Scientist: The target is the bacterial TnpV protein.

Target sequence: MSMKPMELSYQEVQGIYHPQIQISREKSYDKKPLGKYGQMAINYLKEEHINRYNYLVTEGTLLPLMHQVNEEAWERMEKLQEQMLQKEPIQDPTNTYQTYRHREMIRTRAEEIILKEIIFKER

Starting minibinder: SKEEAIREIEEDQDFIIEELGKVESLSDEDLDELFHNPDFAEAMILAQDLPDDLDRVRSRYGVEYSEEILRKARRVRELVEKVKEIMAARQ

The two are predicted to dock like this:
């Protein structure tokens, strides 16, 4: 009788970017969801570094590591957005559409950086 | 209960995403005009942050939400209801 894979592969079948209803196989409300950046990091390891992924699964350390990656990513996102806004301030705060577009550009740029520096890395 | 608060926030997030998704199909000219409405502008600007705020809080604390985030989510939901009315009036 072969051992079943961990339930992480079940979540990937359901799609990595969908907000899951935090359904674990145990339906525990106390189990925190991984977050979008943690889910991206798992998918990256599984797709590009399958041997490392399997090692972490076998060690039982995959979820703790991916939660750490998710937290690191959010901390970096917050710092980058703050830094980029300081370097490129909103020019006319009364132009709300330009303010909205500027904030979206900052978020997109910051996310591109953390994807490259934090998420798409072999852990 | 915590379960009820979670369902309300998730339902609000789904509503916000659905309604603001309809807005994204508009031209830059239409959007620029709509942003002159202060309720529309506030809704769009607050909604930019809310999905990220919720995702971070959920992934860090599970079901635990701060009172500030709950207030923000309810305010954004209220404003998106006004956005829905504004969009309907344009039809």
């Amino acid at each position: 009788m072969s051992m079943k894979p961990m339930e992480l592969s079940y979540q990937e079948v359901q799609g990595i970017y969908h907000p899951q209803i935090q359904i674990s196989r145990e339906k525990s409300y106390d189990k925190k969801p991984l977050g979008k950046y943690g889910q991206m990091a798992i998918n990256y390891l599984k797709e590009e570094h399958i041997n490392r992924y399997n090692y972490l699964v076998t060690e039982g350390t995959l979820l703790p590591l991916m939660h750490q990656v998710n937290e690191e990513a959010w901390e970096r996102m917050e710092k980058l957005q703050e830094q980029m806004l300081q370097k490129e301030p909103i020019q006319d705060p009364t132009n709300t559409y330009q303010t909205y577009r500027h904030r979206e550009m900052i978020r997109t740029r910051a996310e591109e950086i953390i994807l490259k520096e934090i998420i798409f890395k072999e852990r | 209960s915590k379960e009820e608060a979670i369902r309300e926030i998730e339902e609000d997030q789904d509503f916000i995403i659905e309604e603001l998704g309809k807005v994204e199909s508009l031209s830059d000219e239409d959007l620029d005009e709509l942003f002159h409405n202060p309720d529309f502008a506030e809704a769009m600007i607050l909604a930019q942050d809310l999905p990220d705020d919720l995702d971070r809080v959920r992934s860090r604390y599970g079901v635990e939400y701060s009172e500030e985030i709950l207030r923000k989510a309810r305010r954004v939901r209220e404003l998106v209801e006004k956005v829905k009315e504004i969009m309907a009036a344009r039809q």

The structures, and every gain, loss or neutral effect, are computational estimates rather than measurements.

Suppose someone puts aspartate in place of the binder's Gln48 and tryptophan in place of Ser59. Gln48 hydrogen-bonds with the target's Tyr100 backbone, Arg103 and Glu104, and Ser59 with its Asn70. Is that an upgrade?

Colleague: No, a predicted downgrade. Asp48 gains a salt bridge to target Arg107 but sits near the like-charged Glu104. Trp59 trades the Asn70 bond for packing on target Gly35, Glu71 and Trp74. Either mutation could be responsible, and the starting design remains our template.

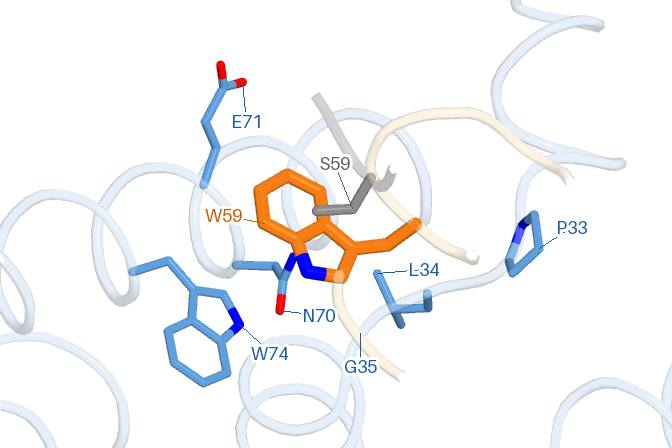
Tryptophan in place of Ser59 near target Gly35, Asn70, Glu71 and Trp74, with the old side chain gray, the new one orange and target residues blue. The close-ups each come from a single predicted structure, whose polar contacts are dashed; the text goes by what most predictions agree on, which may be fewer bonds.

Scientist: How does binding shift, if at all, with tyrosine in place of Ile6, a first-helix residue with no lasting target contact?

Colleague: It doesn't shift appreciably in the prediction. The tyrosine only grazes target Tyr17, probably too lightly to matter.

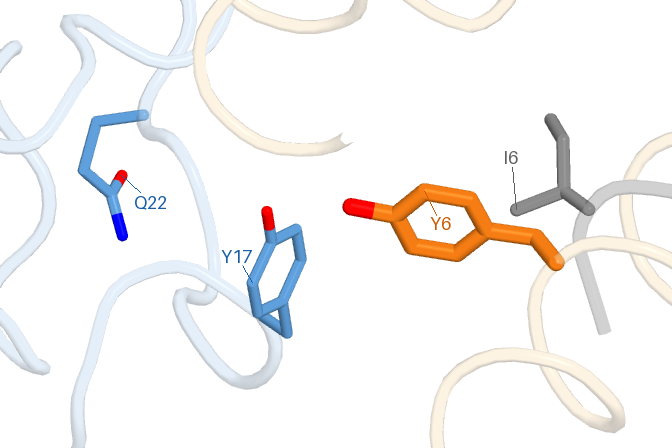
Tyrosine in place of Ile6, near target Tyr17 and Gln22.

Scientist: Asp52, in the binder's third helix, forms salt bridges with target Lys36 and Arg107 and rests against Trp74. What is the expected effect of tyrosine in its place?

Colleague: It is expected to diminish binding. Tyr52 lies against Trp74 and Arg107 without the salt bridges. The cost could come from lost charge or from the ring's bulk.

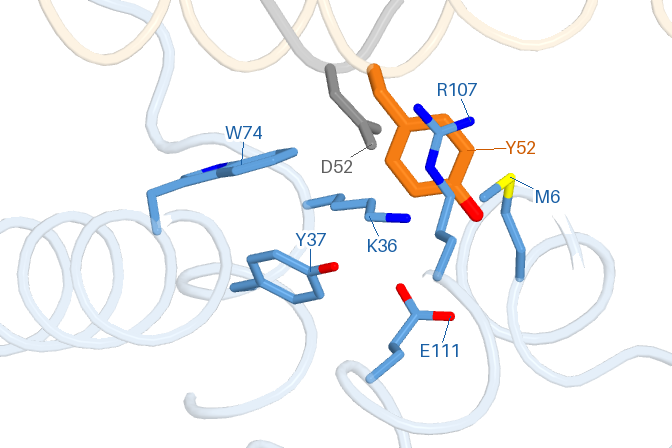
Tyrosine in place of Asp52, among target Lys36, Trp74 and Arg107.

Scientist: Would you keep or drop methionine in place of Ser59, the hydrogen-bond partner of target Asn70?

Colleague: Drop it; predicted binding suffers badly. Methionine touches Asn70 but cannot replace the hydroxyl's bond. The binder shifts, separating its Ile45 from target Tyr100 and its Gln48 from a bond with Arg103. The site seems to suit a small polar residue.

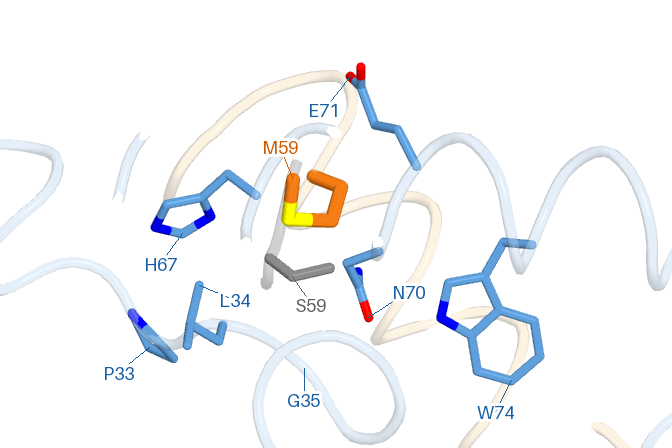
Methionine in place of Ser59, near target Asn70, Glu71 and Trp74.

Scientist: Asn37 sits in a binder loop without steady target contact. Is the design with serine in its place a stronger binder than the template?

Colleague: Yes, stronger by prediction, and it becomes the template. Ser37 has no steady contact either, but the binder resettles. Its Phe40 and Met44 now meet target Thr96, and Lys84 meets Tyr100, while its Asp28, Leu31 and Asp32 leave target Tyr97. The benefit is presumably indirect, perhaps through the loop's shape.

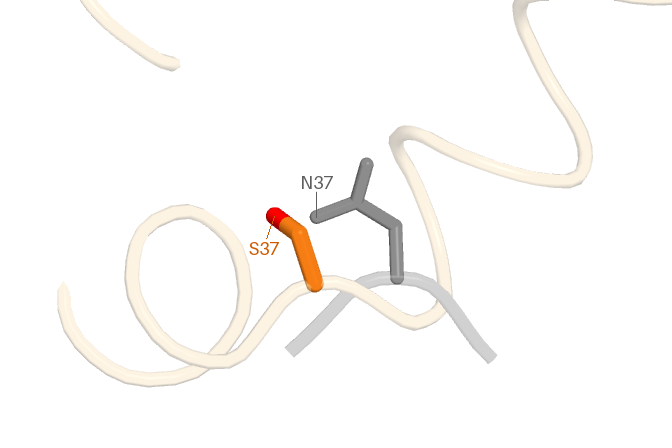
Serine in place of Asn37, with no target residue close enough to be drawn.

Scientist: Suppose we swap in valine in place of Asp52, which pairs with target Lys36 and Arg107 and touches Trp74. Would that be an upgrade?

Colleague: No, more of a wash in the prediction, so aspartate stays. Valine retains only the Trp74 contact. The salt bridges therefore look dispensable, and tyrosine's trouble is more likely its size.

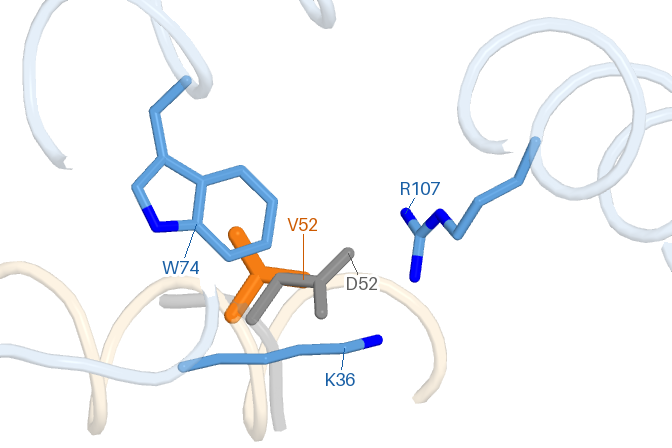
Valine in place of Asp52, beside target Lys36, Trp74 and Arg107.

Scientist: Phe35, in the second helix, bonds through its backbone to target Thr96. Which way does binding move with asparagine in its place?

Colleague: Sharply downward, as modelled. Asn35 touches Thr96 and bonds to the backbone of target Tyr97, but the binder's Lys84 and Met87 lose their packing on the target. The phenyl ring may support the helix arrangement that presents them.

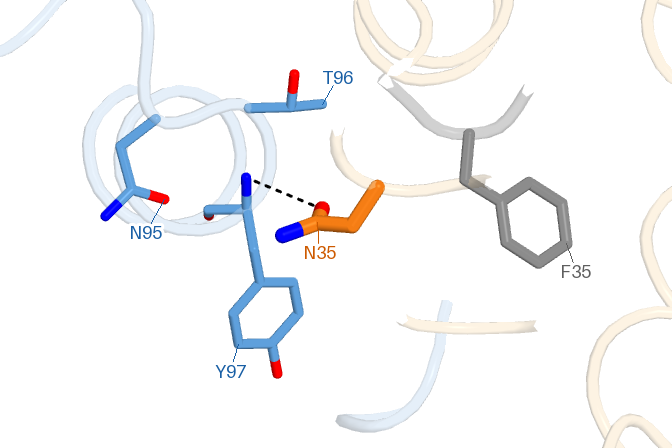
Asparagine in place of Phe35, near target Asn95, Thr96 and Tyr97.

Scientist: Asp55 nestles against target Gly35, Lys36 and Trp74, hydrogen-bonding to the Lys36 backbone. What should I expect from tryptophan in its place?

Colleague: Expect greatly diminished binding. Trp55 holds on to Trp74 alone, and the binder's Phe40 and Met44 slip off target Thr96. A short carboxylate can accept a backbone hydrogen bond in a tight space, which a bulky indole probably cannot fit.

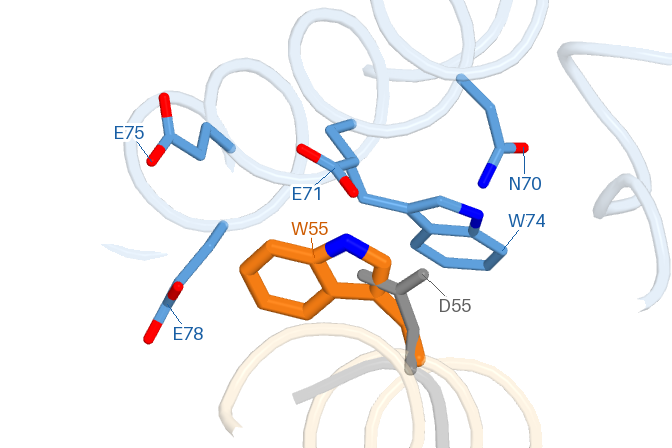
Tryptophan in place of Asp55, near target Asn70, Glu71 and Trp74.

Scientist: Keep or drop leucine in place of Phe40, which leans on target Thr96?

Colleague: Drop it; computed binding suffers. Leucine still reaches Thr96, but the binder moves and its Ala88 loses target Tyr97. The larger, flat ring may fill this spot better, though the contacts don't settle it.

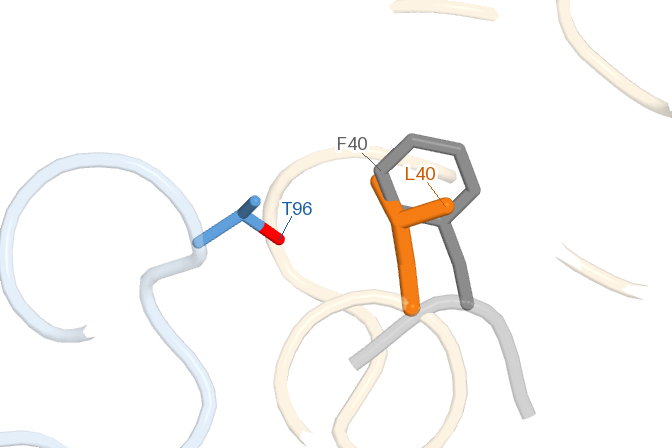
Leucine in place of Phe40, beside target Thr96.

Scientist: Take valine in place of Arg56, which lies against target Trp74, with tyrosine in place of Gln91, which touches target Tyr97. Is that stronger than the template?

Colleague: No, it is predicted to be equivalent, and neither mutation carries forward. Val56 preserves the Trp74 contact, while Tyr91 finds no regular partner. Unless their effects cancel, neither original side chain seems essential.

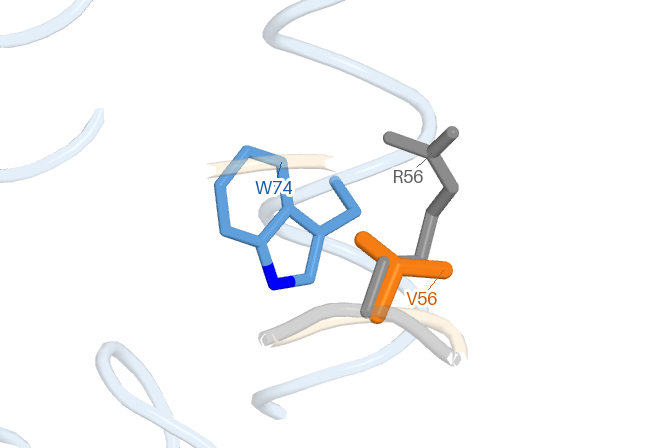
Valine in place of Arg56, beside target Trp74.

Scientist: Would tyrosine in place of Asp55, at target Gly35, Lys36 and Trp74, be an upgrade?

Colleague: No, a large predicted downgrade. Like tryptophan, it keeps only Trp74 and loses the Lys36 backbone bond, and the binder again lifts Phe40 and Met44 off target Thr96. This reinforces the idea that the site needs a compact hydrogen-bond acceptor.

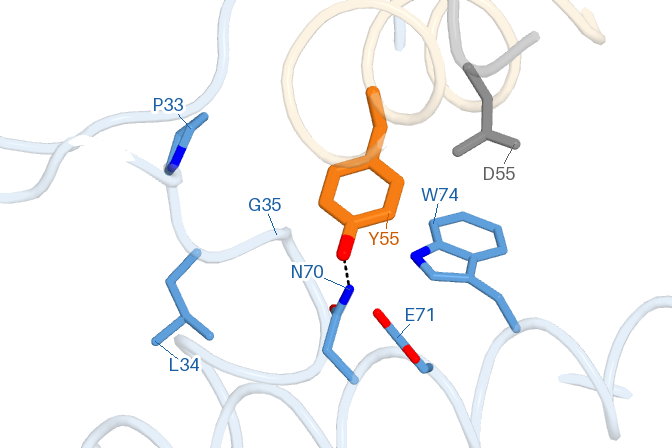
Tyrosine in place of Asp55, near target Pro33, Gly35 and Trp74.

Scientist: How does binding shift with phenylalanine in place of Arg56 and tyrosine in place of Ala88? The originals touch target Trp74 and Tyr97, respectively.

Colleague: It shifts downward in the prediction. Phe56 still meets Trp74, but Tyr88 only brushes Tyr97. The rings add bulk without new partners, though I can't say which is to blame.

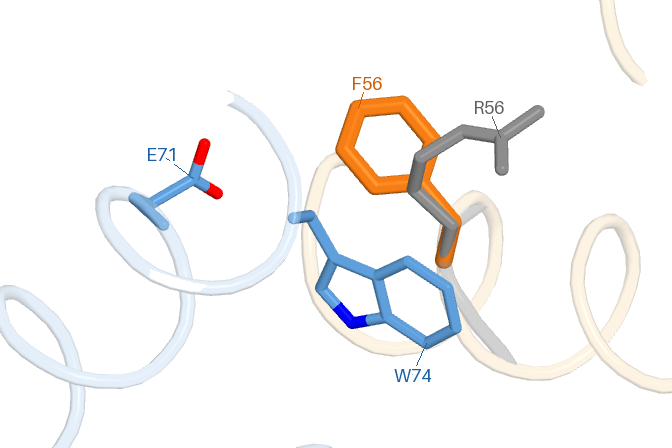
Phenylalanine in place of Arg56, near target Glu71 and Trp74.

Scientist: Gln48 rests on target Tyr100 and Arg103, bonding to the former's backbone and to the arginine. What is the expected effect of methionine in its place?

Colleague: Essentially none is expected, so glutamine stays. Met48 lies along target Tyr100, Arg103 and Glu104, and its backbone bonds to Arg107. Packing by a similarly long side chain may offset the lost polar bonds.

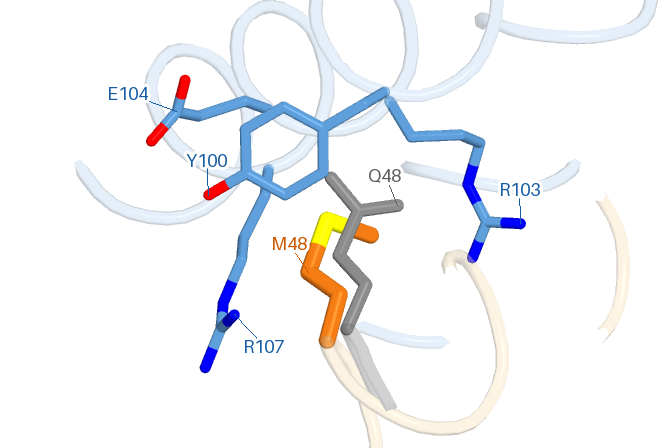
Methionine in place of Gln48, among target Tyr100, Arg103, Glu104 and Arg107.

Scientist: Met44 sits against target Thr96 and Tyr100. Would you keep alanine in its place?

Colleague: Drop it; modelled binding suffers heavily. Alanine hardly reaches either residue. Methionine's long nonpolar chain probably fills the space between them, where a methyl group leaves a gap.

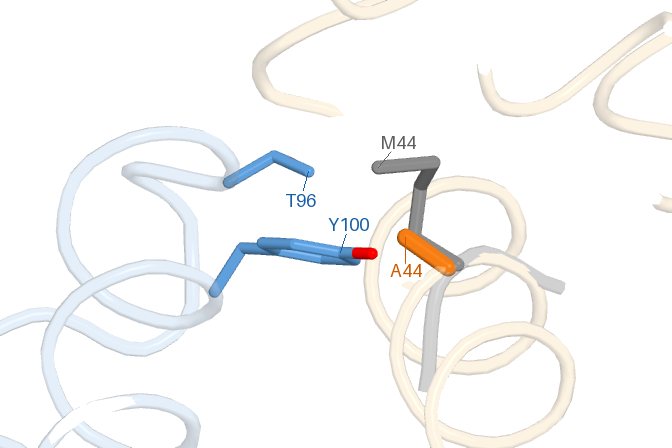
Alanine in place of Met44, near target Thr96 and Tyr100.

Scientist: Consider proline in place of Ser27, a loop residue with no settled target contact, and tryptophan in place of Arg58, which touches target Pro33. Is that stronger than the template?

Colleague: Yes, it is predicted to be stronger, and both mutations join Ser37 in the template. Trp58 spreads across target Val13, Pro33 and Gly35, and the binder's Asp55 gains a hydrogen bond to target Trp74. Pro27 stays off the target. The indole plausibly suits this nonpolar patch and proline may stiffen the loop, but their contributions can't be separated.

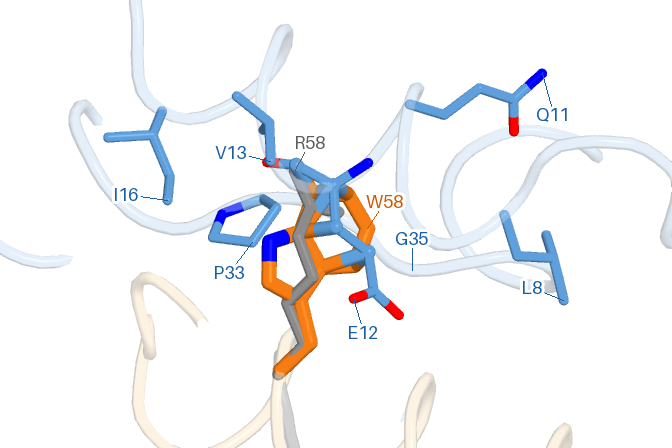
Tryptophan in place of Arg58, near target Val13, Pro33 and Gly35.

Scientist: Suppose we use histidine in place of Gln48 and lysine in place of Ser59, whose hydrogen bonds go to target Tyr100 and Arg103, and to Asn70, respectively. An upgrade?

Colleague: No, a steep predicted downgrade. No reliable bound arrangement emerges, so contacts can't explain it. It fits the poor showing of larger residues at position 59, but histidine may contribute too.

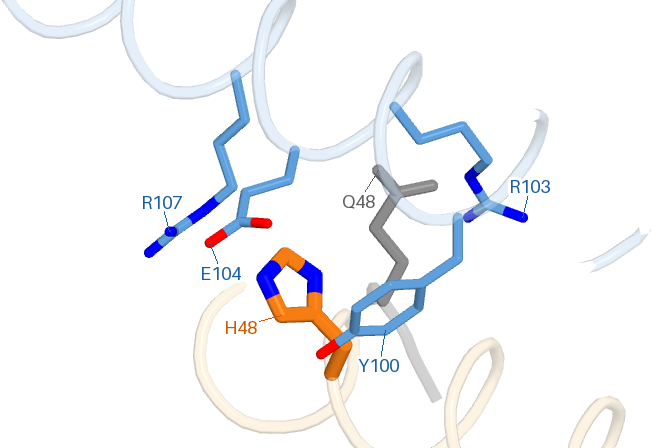
Histidine in place of Gln48, near target Tyr100, Arg103, Glu104 and Arg107.

Scientist: What happens to binding with methionine in place of Gln48, by target Tyr100 and Arg103, plus glutamate in place of Asp52, by target Lys36, Trp74 and Arg107?

Colleague: The prediction moves downward. Met48 packs as before, and Glu52 keeps Trp74 and the Arg107 salt bridge but loses Lys36. Methionine alone is neutral on the earlier template, so I suspect glutamate's extra length, though the combination could matter.

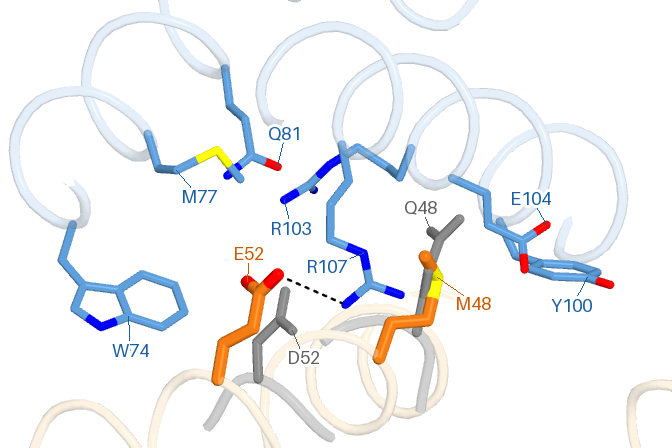
Methionine in place of Gln48 and glutamate in place of Asp52, near target Trp74, Tyr100, Arg103 and Arg107.

Scientist: Val80, in the fourth helix, touches target Tyr100. What effect do you expect from methionine in its place?

Colleague: I expect no real effect. Met80 touches the same ring, and the binder's Lys84 gains a hydrogen bond to it. Either nonpolar side chain seems adequate, and valine stays.

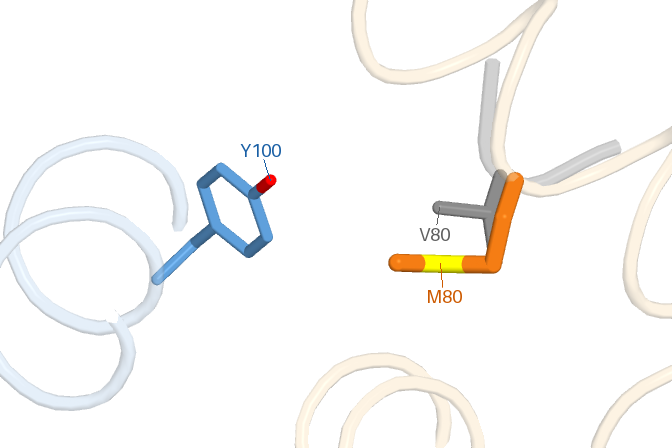
Methionine in place of Val80, beside target Tyr100.

Scientist: Keep or drop glutamate in place of Ala88, which lies against target Tyr97?

Colleague: Either way; predicted binding doesn't shift, so alanine stays. Glu88 still contacts Tyr97, perhaps leaving its charge exposed to water.

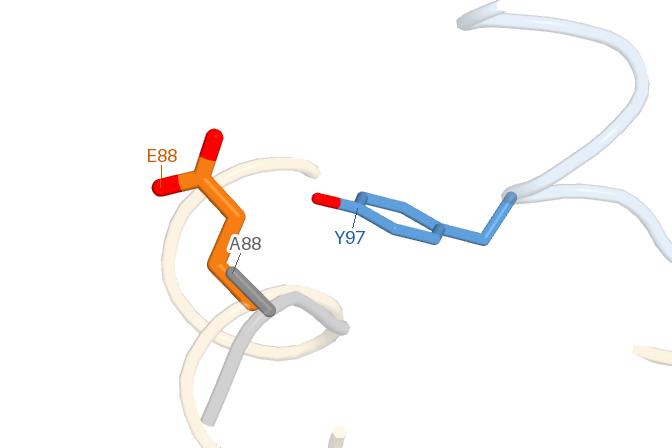
Glutamate in place of Ala88, beside target Tyr97.

Scientist: Which design is best overall?

Colleague: The one with proline in place of Ser27, serine in place of Asn37 and tryptophan in place of Arg58. It is predicted to bind far better than the start, with a confidently modelled interface.

Final sequence: SKEEAIREIEEDQDFIIEELGKVESLPDEDLDELFHSPDFAEAMILAQDLPDDLDRVWSRYGVEYSEEILRKARRVRELVEKVKEIMAARQ

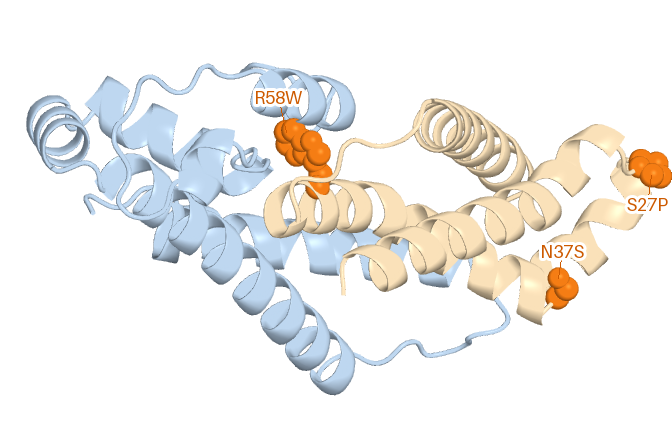
The whole final complex, with the target pale blue, the binder pale orange and side chains that differ from the start as orange spheres.

Scientist: What does this target want from a binder?

Colleague: The predictions favor a third helix that combines nonpolar packing with compact polar residues. Binder Phe40 and Met44 cover target Thr96, with Met44 also reaching Tyr100, and Phe35 appears to support that region. Asp55 bonds to the target's Lys36 backbone and Trp74, and Ser59 to its Asn70. Trp58 covers target Val13 and Pro33, favored together with Pro27, while Ser37 seems to help indirectly.

Position 48 accepts glutamine or methionine, and 52 a short residue, charged or not. Positions 80 and 88 tolerate some change. The predictions argue against shrinking the side chains at 35, 40 and 44, and against enlarging those at 52, 55 and 59.